Mutations in a helical minibinder against a Nocardia enoyl-ACP reductase-like protein

The site on this Nocardia enoyl-ACP reductase-like protein poses a problem of mixed chemistry. It is built mostly of β-strands whose exposed hydrophobic side chains lie among arginines, glutamates and histidine. A binder has to cover the nonpolar surface without stranding the neighboring polar groups away from water. All structures and binding outcomes described here come from prediction, and none from measurement.

Target sequence: MTTMRGVCEHTEGKHFTVNAIDPGAGLRRAFDGKLFEEVPPFTVLGAQIQAPDLDALHGACTFTGTVGPQQLSMVFDSATRISGHIVPALDREWALAGEGYWRAEF

Starting binder, 74 residues: MLTEEEAFDRVLKEVYLFAERGGERAAARVRRAAEALPPELREGVLELVDSIRDEDRRFLAEVLRRVRRRRARR

Modelled complex:
Amino acid sequence: MTTMRGVCEHTEGKHFTVNAIDPGAGLRRAFDGKLFEEVPPFTVLGAQIQAPDLDALHGACTFTGTVGPQQLSMVFDSATRISGHIVPALDREWALAGEGYWRAEF
Amino acid sequence: MLTEEEAFDRVLKEVYLFAERGGERAAARVRRAAEALPPELREGVLELVDSIRDEDRRFLAEVLRRVRRRRARR
């Protein structure tokens, strides 16, 4: 089990990104993805990323989850989970689904 | 009284400056600003600040610079 903290961001269109760090170990991972359906913009500063191992944070993944009114909760097909408090709050709970790619950052 | 979004933007700025500069003075400013955040958000922010290695601060700074730029466009 690897736990990281990061920044999740969705601003415009369907782009969704995660930039994750293990603050004690200097490990870095980035996810670049797309949502299958649009949702309002949101940011999570200090998101929690829980992966079974570091290999789960590598390569093509799909995800599902929910965002709003104040929380993000999502799970990847690799069993990685991301959660956190969003800003701004949304008017309701929105379904999240999408796909993308995890890569190591050096 | 700040709105949640205003409190968040203050914290985002302070975390960015901490990521750029390092040091306890910058970290203390983050901790003070984070007092206005909802508890879960505060916890996540403080864990980053309290545990991040110096070599990762630049990566975080770059990420936060992009986030701040995008939020300013709204």
């Amino acid at each position: 089990m690897t736990t990281m903290r990061g920044v999740c961001e969705h601003t415009e269109g369907k782009h969704f990104t995660v930039n994750a760090i293990d603050p004690g170990a200097g490990l870095r991972r980035a996810f670049d993805g797309k949502l299958f359906e649009e949702v309002p913009p949101f940011t999570v500063l200090g998101a929690q990323i829980q992966a079974p191992d570091l290999d789960a944070l590598h390569g093509a993944c799909t995800f599902t989850g929910t965002v709003g009114p104040q929380q993000l909760s999502m799970v990847f097909d690799s069993a990685t989970r991301i959660s956190g408090h969003i800003v701004p709050a949304l008017d309701r709970e929105w379904a999240l689904a999408g796909e993308g790619y995890w890569r190591a950052e050096f | 009284m700040l709105t949640e979004e205003e409190a968040f933007d203050r914290v985002l700025k302070e975390v960015y400056l901490f990521a750029e500069r390092g040091g306890e003075r910058a970290a203390a400013r983050v901790r003070r600003a984070a007092e206005a955040l909802p508890p879960e958000l505060r916890e996540g922010v403080l864990e980053l600040v309290d545990s991040i290695r110096d070599e990762d601060r630049r990566f975080l700074a770059e990420v936060l610079r992009r986030v701040r730029r995008r939020r300013a466009r709204r």

In the starting model, binder helix 1 lays F8 against target T43, L45 and V87. Helix 3 runs past target H85, L45 and R5, and helix 4 stretches from target R28 across I21, N19 and V7 to E9. Mutations always refer to the binder, and each variant is built on the best design so far.

(1) According to the prediction, the M1→H variant binds about as well as the starting design. Neither methionine nor histidine makes a lasting contact with the target from this N-terminal position, so the change in chemistry has little to act on. M1 is retained.

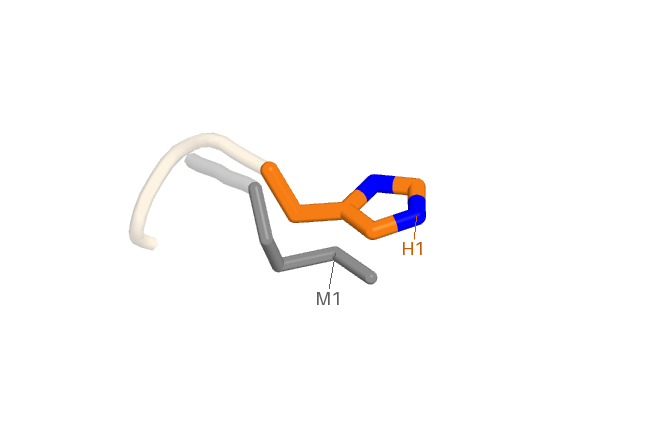
M1→H, with no target residue near enough to draw; in the close-ups, old side chains are gray, new ones orange and target residues blue. Only one of the repeated predictions is pictured each time, with dashes for its possible hydrogen bonds; the text goes by what most predictions agree on, which may be fewer bonds.

(2) For L64→S, predicted binding is severely impaired. L64, in helix 4, only grazes target V7 and L45, yet with serine the complex has no reliable model. Such slight contacts hardly explain the loss. One possibility is that leucine supports the packing of the binder's own helices, which a small polar side chain would do poorly. L64 stays.

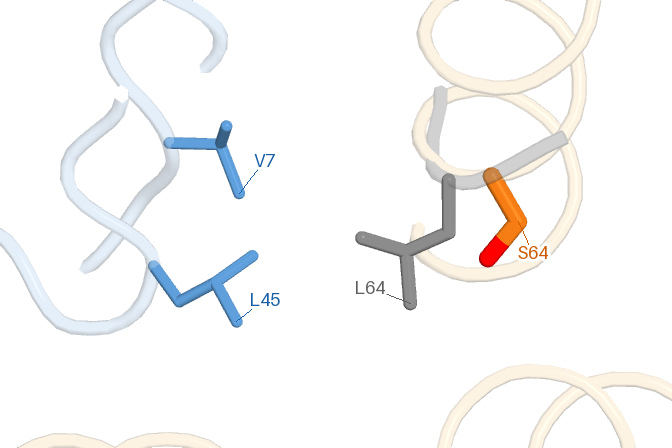
L64→S beside target V7 and L45.

(3) Under E47→D and R70→A, predicted affinity goes up. The shorter acid at position 47 of helix 3 keeps both its packing and its salt bridge with target R5. In helix 4, A70 still touches target T11 but gives up the arginine's salt bridge to E9. Binder R74 now pairs with that glutamate and hydrogen-bonds to the target H10 backbone, while binder R71 bonds to target T43. Removing one long cation may let its neighbors settle onto the target, although the two mutations are not tested separately. Both are carried forward.

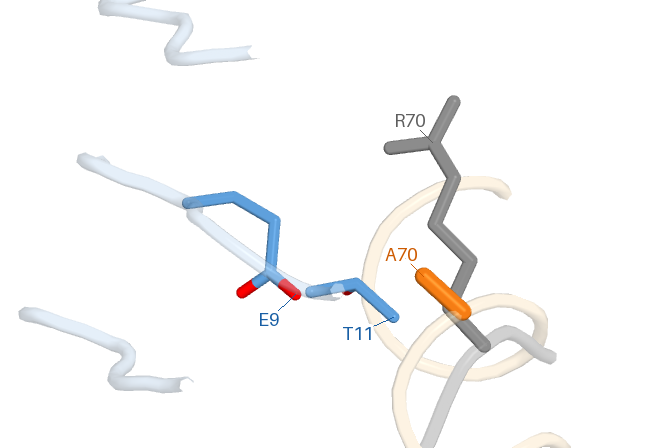
R70→A beside target E9 and T11.

(4) The G44→D variant is predicted to outperform the best design so far. Glycine in helix 3 makes only marginal contact with target R5 and G46. Aspartate packs against target G46 and H85 and hydrogen-bonds to both the backbone and side chain of H85. A short carboxylate appears well suited to polar groups this close to the helix. The surroundings also adjust: binder L12, E40 and L41 gain contacts with target L45, H85 and V87, respectively, while binder E4 and P38 leave H85 and binder E5 leaves V87. D44 is adopted.

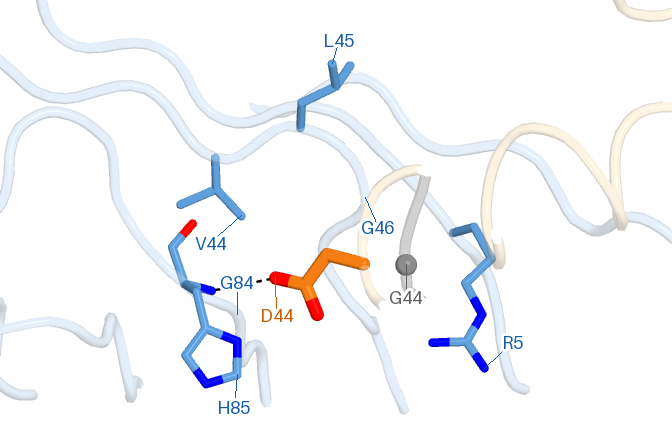
G44→D among target R5, V44, L45, G46, G84 and H85.

(5) The variant combining F8→Y, L41→F and L48→F is predicted to bind far worse than the best design so far. Y8 keeps target V87 but loses T43 and L45. F41 touches the same residues as the leucine, and F48 extends its reach to target G6 and V7. Meanwhile, binder D44 loses its packing on target G46 and its bond to the H85 backbone, and binder I52 leaves target I21. The added bulk may hold the helices out of position, but no single mutation can be blamed. None is kept.

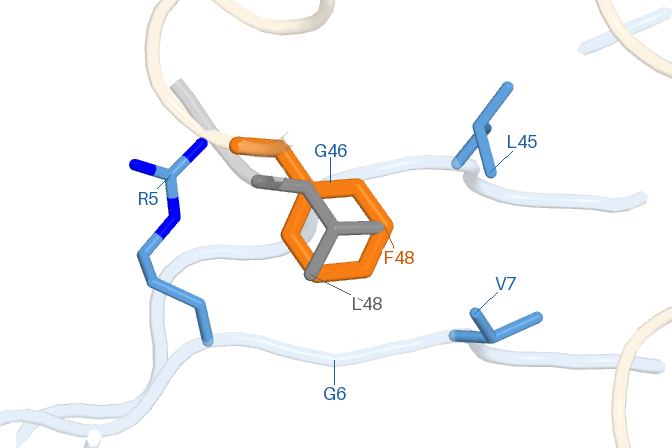
L48→F among target R5, G6, V7, L45 and G46.

(6) With E40→G, modelled binding is essentially unchanged. The glutamate in helix 3 rests against target H85, whereas glycine reaches it through a backbone hydrogen bond. Farther away, binder E55 and D56 trade their polar contacts with target R28 for contacts around P23 and G24, and binder S51 leaves P23. Neither the E40 side chain nor the salt bridge from D56 seems indispensable. E40 remains.

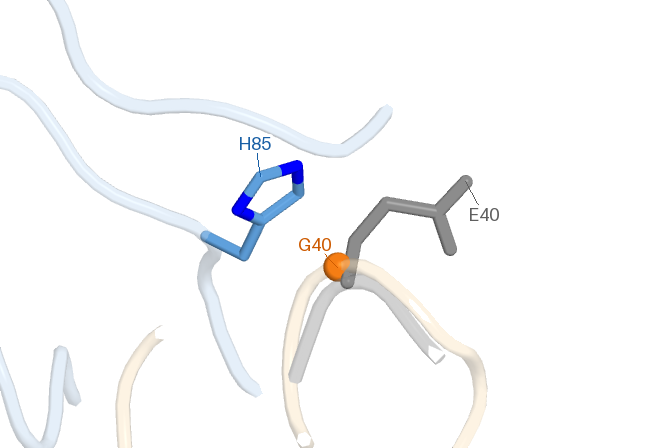
E40→G beside target H85.

(7) Under E5→D, F8→M and L64→R, predicted affinity falls sharply, and no dependable binding pose emerges. Previously, binder E5 lay against target P88, and F8 spanned target T43, L45 and V87. Methionine lacks the broad ring of phenylalanine, and arginine brings charge to a position where serine has already been poorly tolerated. Either could contribute, and the shortened acid cannot be excluded. The set is discarded.

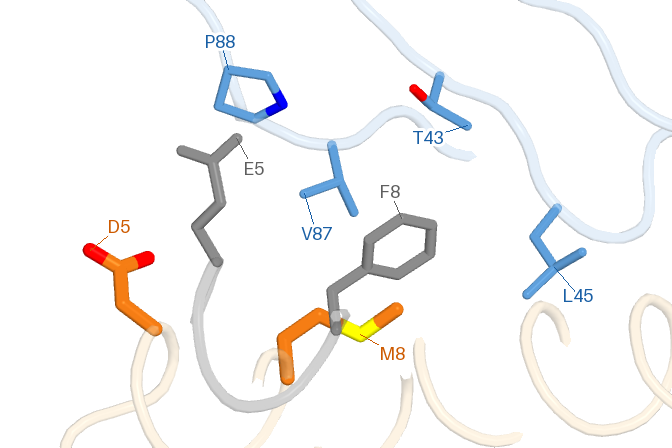
F8→M and E5→D, laid onto the earlier design's pose, with target T43, L45, V87 and P88.

(8) In the prediction, D56→Y falls far behind the best design so far. The aspartate in helix 4 packs on target I21 and forms a salt bridge with target R28; the tyrosine variant cannot be placed with confidence. Because variant 6 loses that salt bridge at no evident cost, the likelier difficulty is fitting a large ring into the space used by a short acid. D56 is kept.

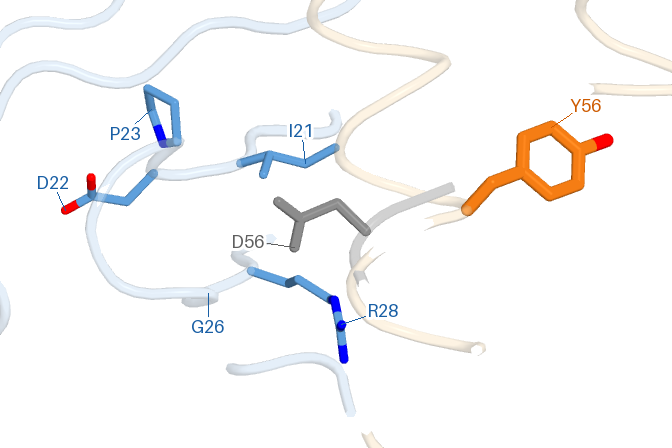
D56→Y, laid onto the earlier design's pose, with target I21, D22, P23, G26 and R28.

(9) The E40→H, V45→W and A70→F variant is predicted to bind much more weakly, and it yields no trustworthy pose. The original residues touch target H85, L45 and T11, respectively. Tryptophan and phenylalanine are far larger than the side chains they replace, so crowding is plausible, although the three effects cannot be separated. The best design so far stands.

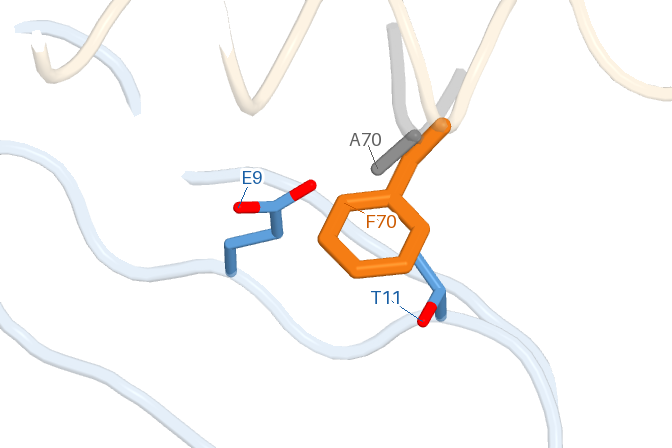
A70→F beside target E9 and T11.

(10) With E5→D, F8→V and A70→V, expected binding is strongly impaired. D5 no longer reaches target P88, and V8 retains only V87 of the three target residues that phenylalanine covers. V70 still meets target T11. Binder L48, I52 and R71 also lose contacts with target L45, I21 and T43, respectively. Valine may be too small to fill the site at position 8, but its effect is not isolated. These mutations are dropped.

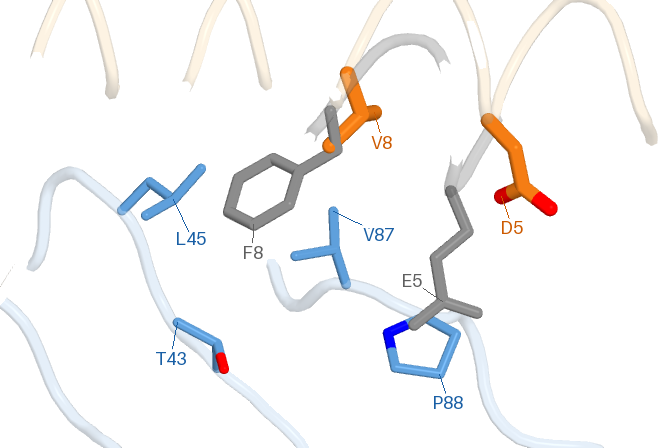
F8→V and E5→D with target T43, L45, V87 and P88.

(11) Under L60→M, E62→N and R66→E, all in helix 4, computed affinity rises. L60 only skims target V7 and I21, whereas the longer, more flexible methionine packs against I21. Position 62 has no stable target contact before or after, and E66 loses the arginine's faint contact with target N19. Binder S51 gains packing on target R5. Better nonpolar contact at I21 is an attractive explanation, but the altered surface charges could also matter. All three mutations are carried forward.

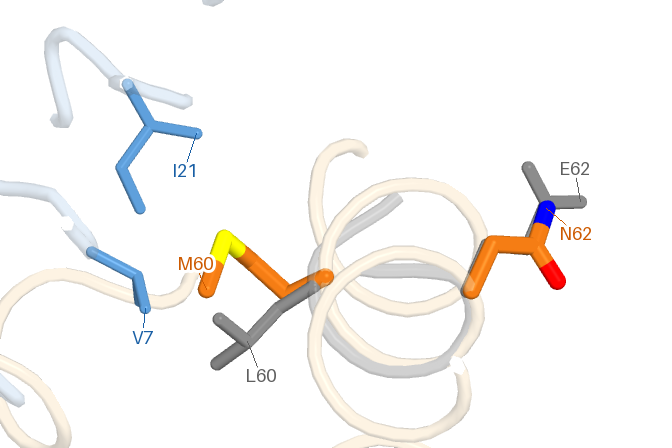
L60→M and E62→N with target V7 and I21.

(12) D47→L is predicted to match the best design so far. Leucine still packs against target R5 but cannot form the salt bridge. Contact with the arginine's aliphatic stem may compensate, or the ion pair may contribute little because water competes for both charges. D47 is retained.

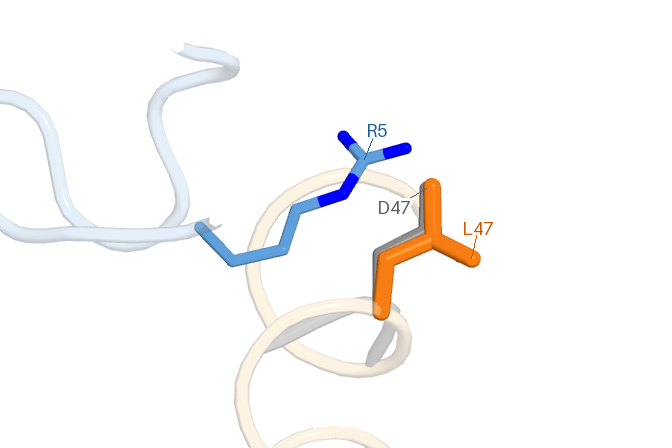
D47→L beside target R5.

(13) According to the prediction, the F8→L and I52→K variant binds far worse, with no well-defined pose. Leucine offers less surface than phenylalanine to target T43, L45 and V87. In the loop after helix 3, lysine puts a charge where isoleucine covered target I21. Two hydrophobic contacts are altered at once, and either change might account for the result. Neither is adopted.

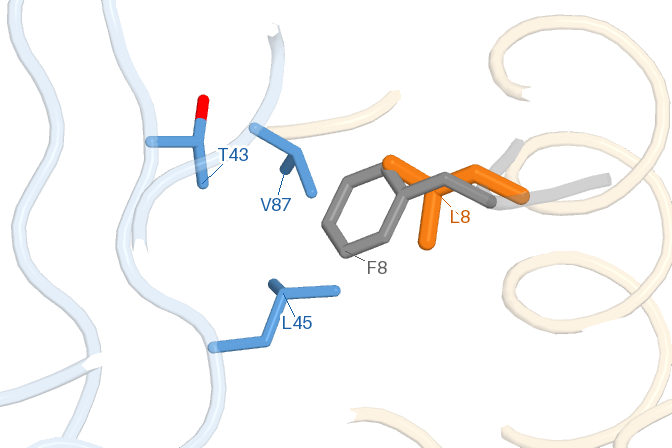
F8→L with target T43, L45 and V87.

(14) Modelled binding deteriorates greatly with D44→S, S51→A and L64→K, and again the binder has no reliable placement. Serine removes the carboxylate that bonds to target H85, alanine removes the hydroxyl beside target R5 and P23, and lysine replaces the leucine near target V7 and L45. The outcome agrees with the other polar replacements of L64, so it cannot be read as a clean test of D44 or S51. The set is rejected.

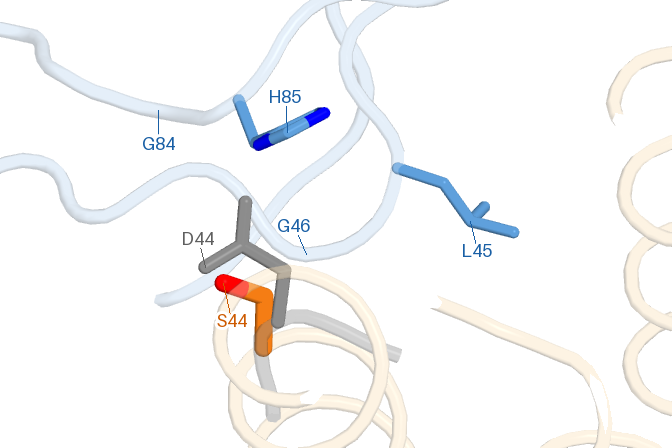
D44→S among target L45, G46, G84 and H85.

(15) Under R71→S and R74→N, predicted affinity goes down. S71 loses the hydrogen bond to target T43. In the best design so far, the C-terminal R74 pairs with target E9, bonds to T11, T43 and the backbones of H10 and F42, and packs on T11, P41 and F42. Asparagine merely brushes T11 and P41, and binder A70 also loses contact with target E9. The shorter, neutral side chains evidently cannot maintain this network, though their separate costs are unknown. Both arginines stay.

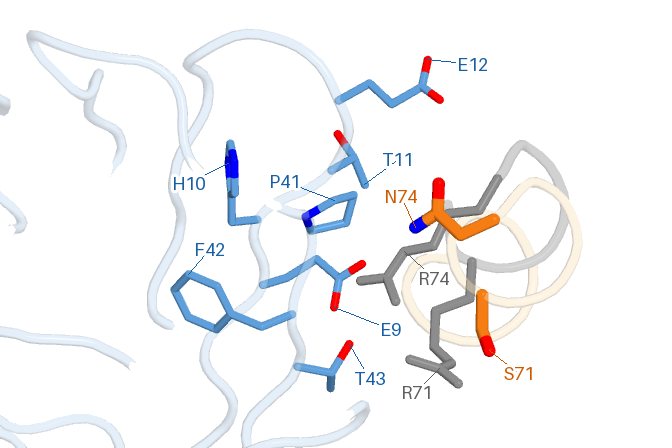
R74→N and R71→S with target E9, H10, T11, E12, P41, F42 and T43.

(16) The set V45→L, R53→D and R74→Y is predicted to underperform by a wide margin. The new leucine still packs on target L45, and D53 still touches target P23. Y74 keeps the bond to the target H10 backbone and the packing on T11 and P41, but loses the salt bridge and the other hydrogen bonds. Binder E5 gains contact with target P88. Losing the arginine probably contributes, while the extra bulk at 45 or the charge reversal at 53 may add costs that the contacts do not reveal. None is carried forward.

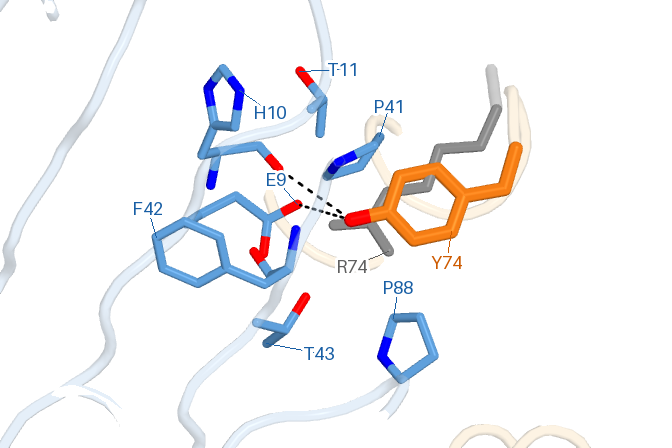
R74→Y with target E9, H10, T11, P41, F42, T43 and P88.

(17) The E40→P and R53→Q variant is predicted to bind about as well as the best design so far. P40 preserves the packing on target H85, and Q53 preserves that on target P23. Neither contact appears to need a charged side chain. The design is left as it was.

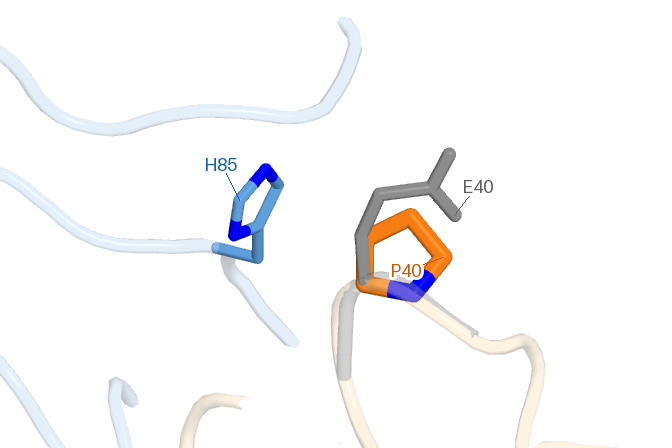
E40→P beside target H85.

The best design overall is variant 11, which carries G44→D, E47→D, L60→M, E62→N, R66→E and R70→A. It is predicted to bind far better than the starting design, with a confidently modelled interface.

Final sequence: MLTEEEAFDRVLKEVYLFAERGGERAAARVRRAAEALPPELREDVLDLVDSIRDEDRRFMANVLREVRRARARR

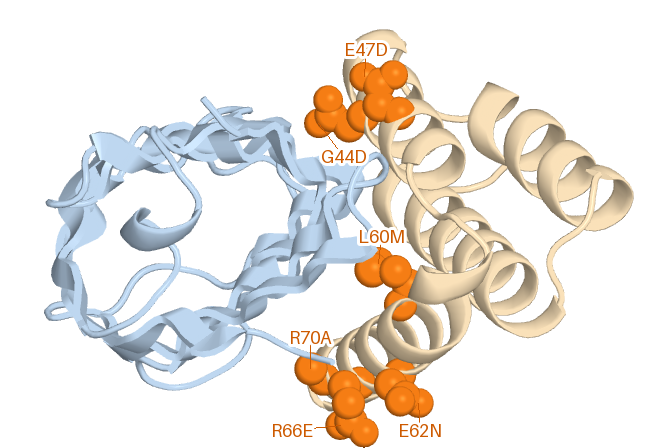
The final complex, with the target in pale blue, the binder in pale orange and side chains that differ from the start as orange spheres.

For this target, the predictions favor closely fitted hydrophobic side chains with polar anchors beside them. Binder F8, L12, L41, V45 and L48 together cover target L45 and V87, while I52, F59, M60 and V63 cover the surface around target I21, N19 and V7. Every variant that replaces F8 fares much worse, although always with other mutations present. Position 64 favors leucine over polar or charged residues despite its slight target contact.

Among the polar positions, the best-supported choice is aspartate at binder 44, facing target H85. The predictions also favor arginines at 71 and 74 for the region around target E9 and T43, with alanine at 70, and a short acid over tyrosine at 56. Positions 1, 40, 47 and 53 accept some substitutions with little predicted effect. The changes to avoid are new aromatic bulk in already fitted positions, smaller or charged replacements for the hydrophobic residues, and removal of the C-terminal arginines.